Side-chain replacements in a minibinder against a FAS1 domain-containing protein

The binder covered a patch of short helices and neighboring loops on a FAS1 domain-containing protein from Cytophagales. Much of this surface consisted of alanine, leucine, valine and proline, with lysines, an asparagine and an aspartate supplying polar groups. All structures and binding effects described here were computed, and experiments would be needed to confirm them.

Target sequence: MKKQLLSLAGAFALTLALASCGNDKPAETATTADATTTNPADSMAAMGGDSARMAKPGGVMVDGVAMTADKDIVDNAAAATSVSTLVSLVKQAGLVETLKGTGPFTVFAPTNAAFGKLPKAAVAALTAPANAAKLKGVLTYHVIAGRLLAADLKDGQELTTVNGEKLKVMVKDGKVMVGNGKDAPATVQIADVISKNGVTHVIDGVLLPLAK

Starting binder sequence: SFLYSGKYKSPEEEFEAMLEDYEEVEREYKRLLREGKGSPEEIRAYEERLAEMRWYILRFYFRYIN

Computed backbone of the complex, before any changes:
Amino acid sequence: MKKQLLSLAGAFALTLALASCGNDKPAETATTADATTTNPADSMAAMGGDSARMAKPGGVMVDGVAMTADKDIVDNAAAATSVSTLVSLVKQAGLVETLKGTGPFTVFAPTNAAFGKLPKAAVAALTAPANAAKLKGVLTYHVIAGRLLAADLKDGQELTTVNGEKLKVMVKDGKVMVGNGKDAPATVQIADVISKNGVTHVIDGVLLPLAK
Amino acid sequence: SFLYSGKYKSPEEEFEAMLEDYEEVEREYKRLLREGKGSPEEIRAYEERLAEMRWYILRFYFRYIN
Repeated sequence: MKKQLLSLAGAFALTLALASCGNDKPAETATTADATTTNPADSMAAMGGDSARMAKPGGVMVDGVAMTADKDIVDNAAAATSVSTLVSLVKQAGLVETLKGTGPFTVFAPTNAAFGKLPKAAVAALTAPANAAKLKGVLTYHVIAGRLLAADLKDGQELTTVNGEKLKVMVKDGKVMVGNGKDAPATVQIADVISKNGVTHVIDGVLLPLAK
Repeated sequence: SFLYSGKYKSPEEEFEAMLEDYEEVEREYKRLLREGKGSPEEIRAYEERLAEMRWYILRFYFRYIN
């Protein structure tokens, strides 16, 4: 296999032109004094007293445990019992070091219930040693390079995952959903779990890339 | 994406047959291990086949059953 495939990812990082392109017009979101006093992220951040920020020590509660911004994504996930299957798979795929990196990352994290909907053979597929490369592809499909709060996720948006494949965002009736466009999408159940190196959105389904 | 073959009346029926085939292969593999039979090569071949079947079941489930 040719090393030229590695440069492909670098070349399409040119979509990062969105940071430098003229789309950065004055009216882009929160910087435009689009100061709606009821920003959902601000509502979530109000739990901890007079600080209005999501990085409060109280954090978003998952499974009765505060997910605090002083922990990385992996440590917060490890403390949340409802995502223990995901944490186990991340360890198996050798992605712990990656997800403890500088980031920022956005992770769509399936619950144990999401995995529980699958047939036993399908769950076994993910844990089979011969499928390690495929598992890594599935797990990196749940990860976006960058910090995306729920408010940043727009209906019809396509996100380029660390896997390289696109994840489609759908927003309907106040619910944020993500998927590959062909399979049933997953719904965000708990948004904006802030960690030191990124954001986690807890979802009710497993995301599978379309690629073979 | 040609996961559904069309050999059965519905994807649900094909999925059930797929699970039955998988379970049969898994039973044979477990029997070989329990009886201490099979060369290392044969055992690895079963393990690879089961992994492939499991992956196919996962993809089929998400496309047609989920």

The 66-residue binder presented mainly its second helix to the target, with Phe15 and Tyr22 of its first helix resting on target Pro119 and Ala121. Each mutant was built from the best design so far, called the incumbent, and compared with it.

Mutant 1. The binder bearing F62N was predicted to hold the target better than the starting design. Phe62, in the second helix, had lain against target Leu118, Val206 and Leu208. Asn62 gave up Leu118, kept Leu208 and formed a hydrogen bond to the Val206 backbone. The binder also shifted, bringing its Arg54, Leu58 and Arg63 against target Ala121, Leu118 and Lys182, respectively. The gain may have come from the new bond or from the reseating that a smaller side chain allowed. This mutant became the incumbent.

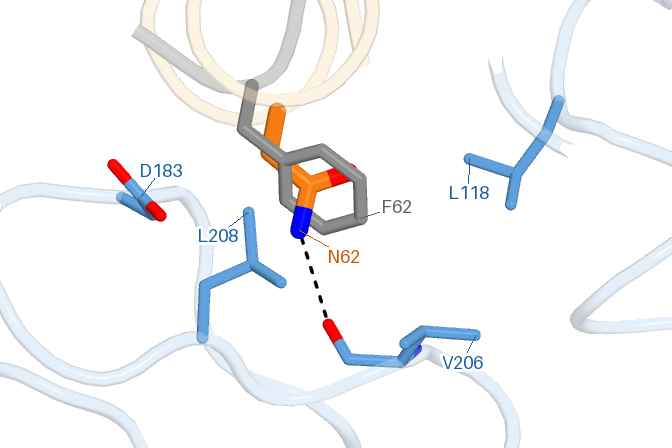
F62N beside target Leu118, Asp183, Val206 and Leu208, with the old side chain gray, the new one orange and target residues blue. The close-ups each come from a single predicted structure, whose polar contacts are dashed; the discussion ignores those that don't recur across predictions.

Mutant 2. With W55M, predicted binding fell sharply. Trp55, in the second helix, had spanned target Ala125, Leu126, Asn131, Lys134 and Val138, and with methionine there the binder could not be placed reliably. Methionine is hydrophobic, but its thin, flexible chain probably could not substitute for the broad indole ring.

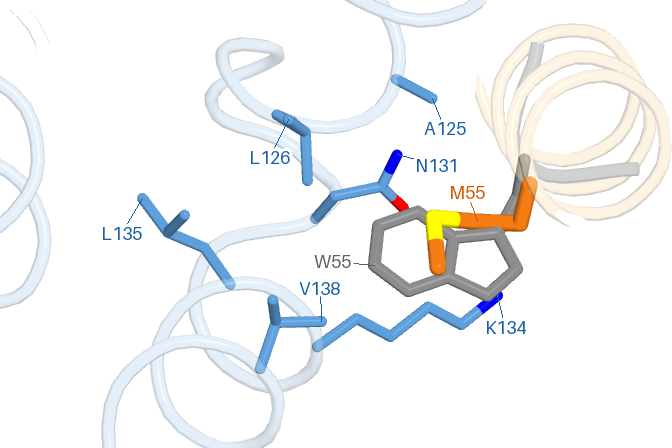
W55M among target Ala125, Leu126, Asn131, Lys134, Leu135 and Val138.

Mutant 3. The Y4K/R63L variant's engagement with the target was expected to fade markedly. Binder position 4, in a loop, made no lasting contact as either residue. Arg63, near the end of the second helix, had touched target Lys182 and formed a salt bridge with Asp183, whereas Leu63 retained only Lys182. The binder moved, and its Trp55 lost target Leu126. A nonpolar group may have suited this charged loop poorly, although the two replacements were not separated.

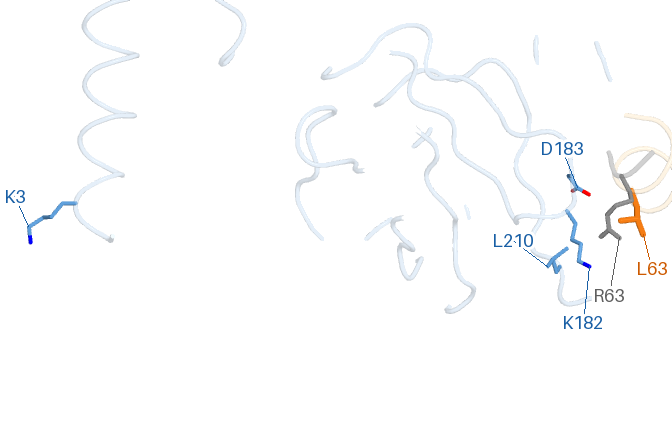
R63L with target Lys3, Lys182, Asp183 and Leu210.

Mutant 4. W55L underperformed the incumbent by a wide margin in the predictions. No dependable bound arrangement emerged once leucine replaced the ring that had reached from target Ala125 to Val138. As with methionine, hydrophobic character alone seemed insufficient, and size and flatness were the likely missing qualities.

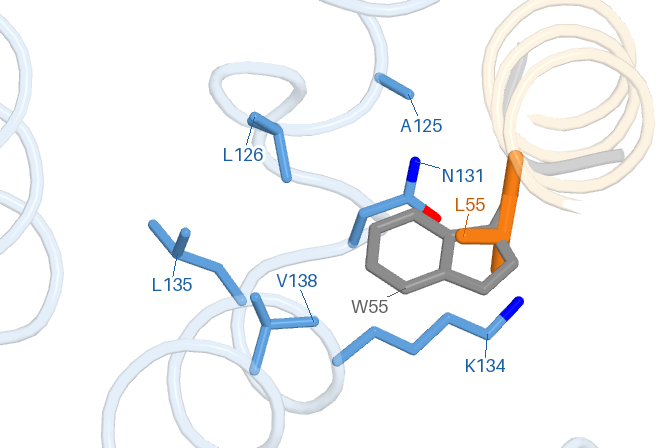
W55L superimposed on the earlier complex, near target Ala125, Leu126, Asn131, Lys134 and Val138.

Mutant 5. The computed outcome of K30Y was essentially no change. Neither lysine nor tyrosine at this first-helix position kept in touch with the target, so the new ring had no partner there. The binder settled somewhat differently, but the incumbent stayed.

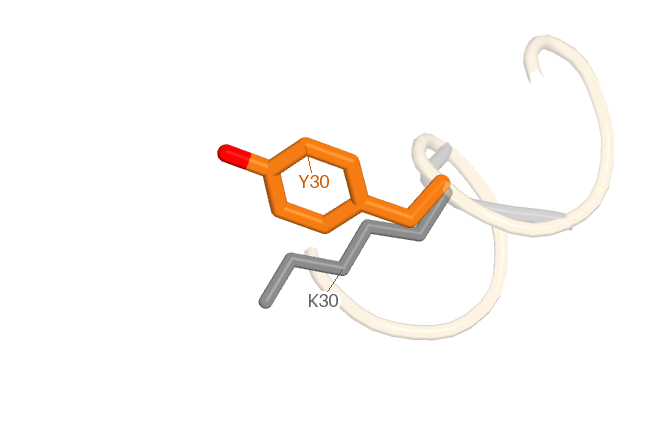
K30Y in superimposed binders, with no target residue near enough to be drawn.

Mutant 6. The binder bearing E48L/N62L was predicted to grip the target better than the incumbent. In the second helix, Glu48 had lacked a steady partner, while Leu48 just grazed target Ala130. Leu62 traded the hydrogen bond to target Val206 for contact with Leu118, keeping Leu208, and binder Arg59 regained a contact with Leu208 seen in the starting design. A leucine between two target leucines was a plausible fit, but removing the glutamate could also have helped. Both replacements were carried forward.

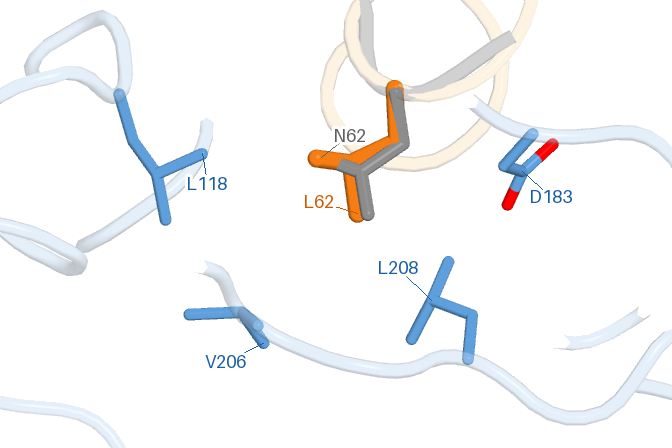
N62L beside target Leu118, Asp183, Val206 and Leu208.

Mutant 7. R59A sent modelled binding far below the incumbent's. Arg59, in the second helix, had rested on target Leu208, and the alanine mutant had no convincing docked position. Arginine carries a stretch of hydrocarbon beneath its charged tip, and a lone methyl group may have been too little to replace it.

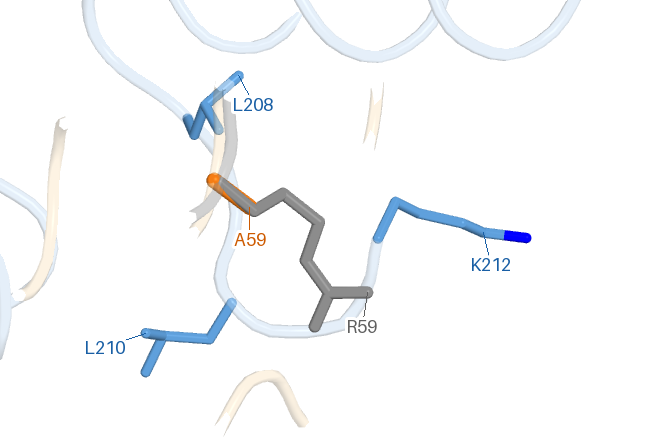
R59A superimposed on the earlier complex, near target Leu208, Leu210 and Lys212.

Mutant 8. With A51T/R63Y, predicted engagement weakened greatly. Binder Ala51, in the second helix, had made a backbone hydrogen bond with target Asn131, and Arg63 had lain against target Lys182. The mutant could not be positioned with any certainty. Branched threonine might have disturbed the helix or its close approach, or tyrosine might have fitted the charged loop badly, but neither could be singled out.

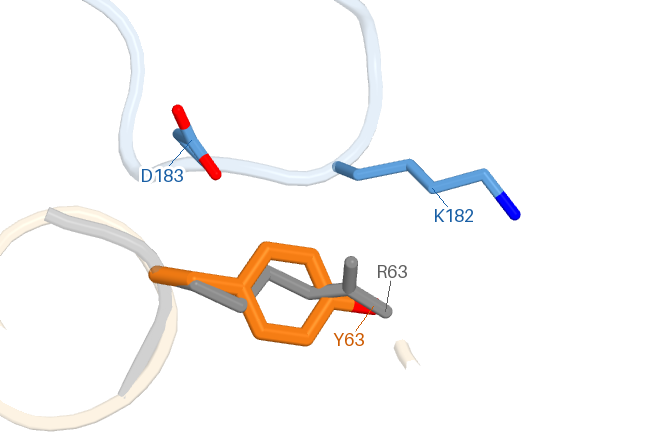
R63Y superimposed on the earlier complex, near target Lys182 and Asp183.

Mutant 9. R63N stood far behind the incumbent in predicted binding. Asn63 touched target Lys182 just as Arg63 had, although the binder as a whole shifted. The contacts did not explain so large a loss. Asparagine's short reach and poor helix-forming tendency were possible causes.

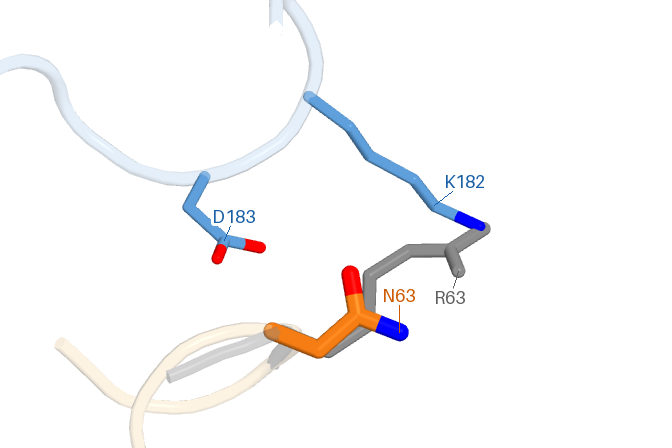
R63N in superimposed binders, beside target Lys182 and Asp183.

Mutant 10. The computed outcome of R54G was an improvement. Arg54, in the second helix, had lain across target Ala121, Ala124 and Ala125, while Gly54 only brushed Ala121, Ala122 and Ala125. Binder Ile57 gained target Pro119 and Tyr61 gained further contact with Lys117, though Leu58 lost Ala125. Glycine usually destabilizes a helix, but removing a bulky, charged group opposite these alanines may have let the helices sit together more comfortably. This mutant became the incumbent.

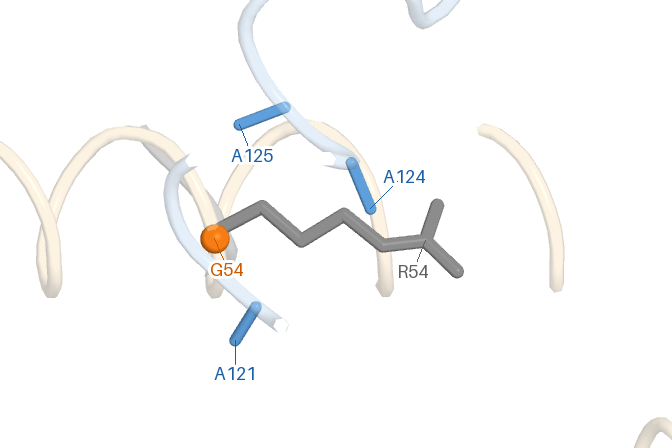
R54G opposite target Ala121, Ala124 and Ala125.

Mutant 11. The binder bearing L19E/L62N was expected to bind about as well as the incumbent. Position 19, in the first helix, skimmed target Pro119 as either residue. Asn62 exchanged target Leu118 for Asp183 and the hydrogen bond to the Val206 backbone, while keeping Leu208. The binder shifted, and its Arg59 left Leu208. Polar and nonpolar contacts at position 62 thus seemed roughly interchangeable, with the caution that a second replacement was present. Neither was kept.

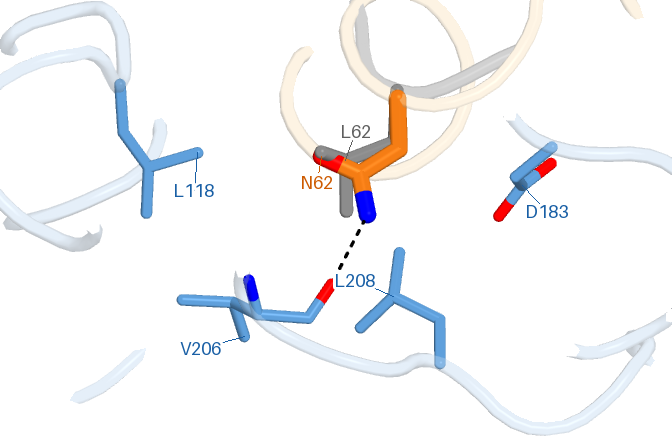
L62N beside target Leu118, Asp183, Val206 and Leu208.

Mutant 12. R63Q left predicted binding flat. In this incumbent, Arg63 touched target Lys182 and formed the salt bridge with Asp183. Gln63 kept only Lys182, while binder Arg59 gained a hydrogen bond to the backbone of target Pro209. A positive charge at position 63 therefore appeared dispensable. Glutamine, like arginine, is long, polar and comfortable in a helix, which may explain why it fared better than asparagine had in an earlier background. Arg63 was retained.

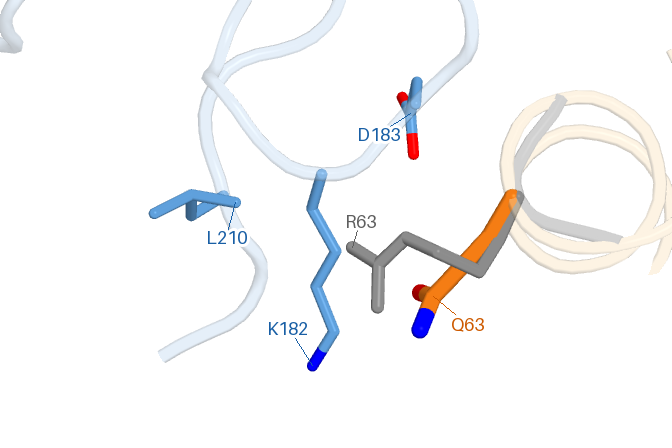
R63Q with target Lys182, Asp183 and Leu210.

Mutant 13. The Y61I variant's engagement was predicted to weaken. Tyr61, in the second helix, had covered target Lys117, Leu118 and Pro119 and formed a hydrogen bond with the Lys117 backbone. Ile61 reached only Pro119, and binder Ile57 lost both Pro119 and Ala121. The tyrosine probably served both as an anchor and as a support for nearby packing.

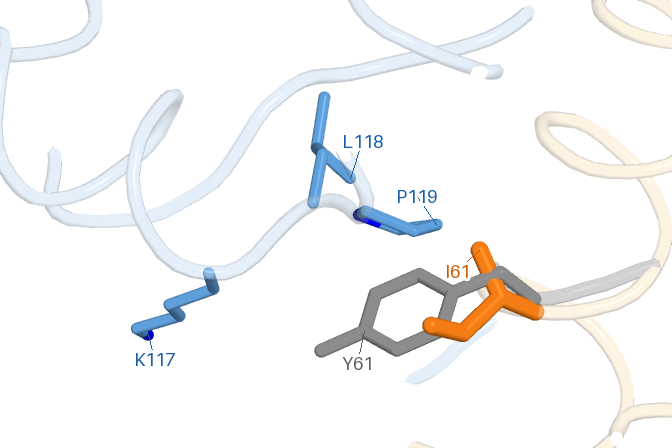
Y61I in superimposed binders, beside target Lys117, Leu118 and Pro119.

Mutant 14. L19M matched the incumbent in the calculations. Where Leu19 had only skimmed target Pro119, the longer methionine settled against Pro119 and Ala121. Extra contact at this edge of the interface brought no evident benefit, and the replacement was not kept.

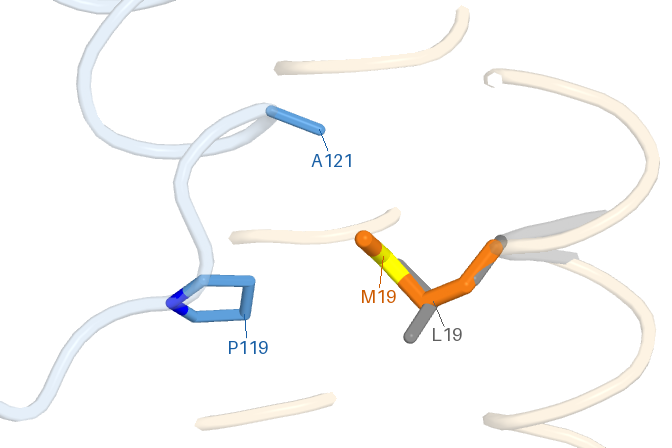
L19M near target Pro119 and Ala121.

Mutant 15. The modelled outcome of L48A was no real change. Alanine lost the leucine's glancing contact with target Ala130, which suggested that this contact had contributed little to mutant 6. Whether removing Glu48 had mattered remained open. Leu48 stayed.

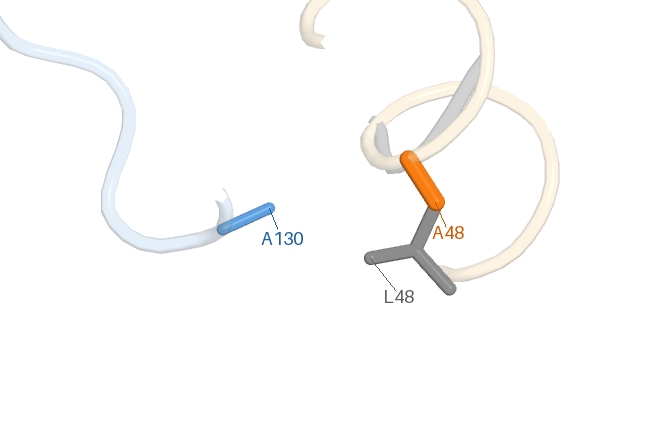
L48A near target Ala130.

Mutant 16. The binder bearing A51E/Y61F was predicted to hold the target less well than the incumbent. Glu51 lacked the backbone hydrogen bond to target Asn131 and lightly touched Ala125, Ala128, Ala130 and Asn131. Phe61 still covered target Lys117, Leu118 and Pro119 but, having no hydroxyl, lost the bond to Lys117. Binder Arg59 gained a hydrogen bond to the target Pro209 backbone, while Leu62 lost Leu118. Either replacement could have caused the decline.

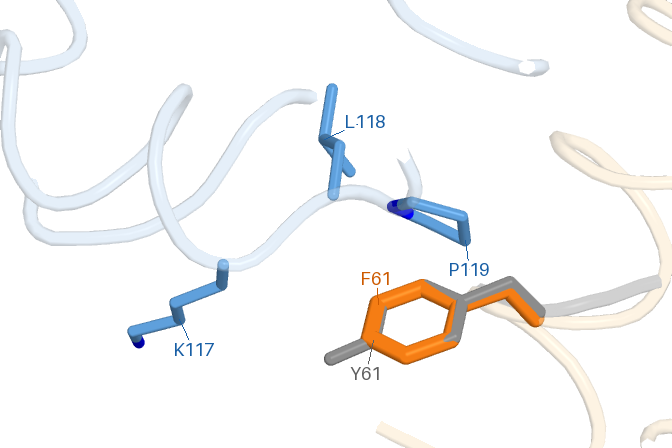
Y61F beside target Lys117, Leu118 and Pro119.

Mutant 17. With W55R, computed binding dropped steeply, and no trustworthy complex was obtained. Arginine offered length and a flat tip, but would have brought positive charge toward target Leu126, Val138 and Lys134. Like methionine and leucine, it presumably could not reproduce the indole's wide nonpolar face.

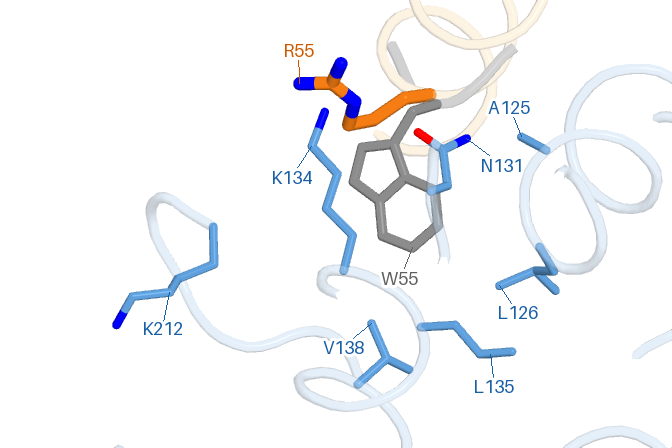
W55R superimposed on the earlier complex, near target Ala125, Leu126, Asn131, Lys134 and Val138.

Mutant 18. The R59L variant's engagement was expected to remain steady. Leu59 made only faint contact with target Leu208, on which Arg59 had rested. Since leucine was tolerated and alanine was not, some bulk seemed to matter more than charge, although so light a contact did not fully explain the difference. Arg59 was retained.

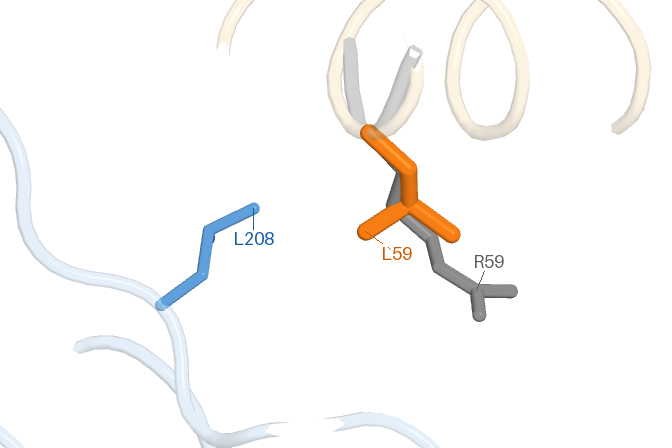
R59L in superimposed binders, beside target Leu208.

The best design overall was mutant 10, which differed from the start by E48L/R54G/F62L. It was predicted to bind far better than the starting design, with a confidently modelled interface.

Final binder sequence: SFLYSGKYKSPEEEFEAMLEDYEEVEREYKRLLREGKGSPEEIRAYELRLAEMGWYILRFYLRYIN

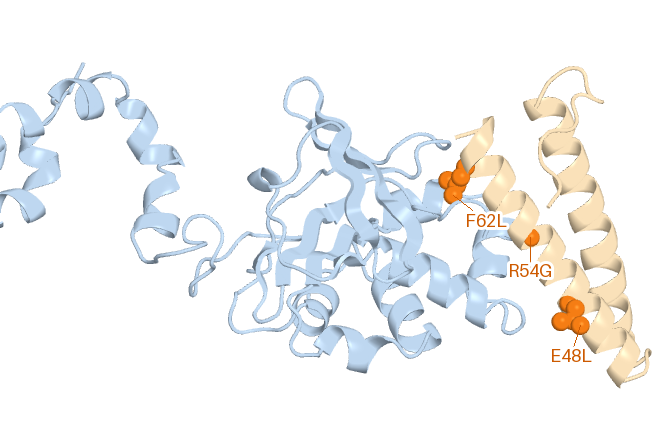
The final complex, with the target pale blue, the binder pale orange and side chains that differ from the start as orange spheres.

The predictions favored a binder whose second helix carried the interface. They called for tryptophan at binder position 55, spanning target Ala125, Leu126, Asn131, Lys134 and Val138, and tyrosine at 61, covering Lys117 to Pro119 and bonding to the backbone. Binder Ile57 and Leu58 supplied nonpolar packing between them, though neither was varied. Glycine was preferred to arginine at 54, opposite the target's alanines. Near target Leu208, position 62 suited a medium-sized leucine or asparagine, and 59 accepted arginine or leucine. Position 63 suited a long polar residue, arginine or glutamine, facing target Lys182. Alanine remained the safest choice at 51, beside target Asn131, although its alternatives were tried only in pairs, and the later changes at 19, 30 and 48 made little difference. The predictions argued against replacing Trp55, putting isoleucine at 61, trimming 59 to alanine or shortening 63 to asparagine, and less conclusively against leucine or tyrosine at 63.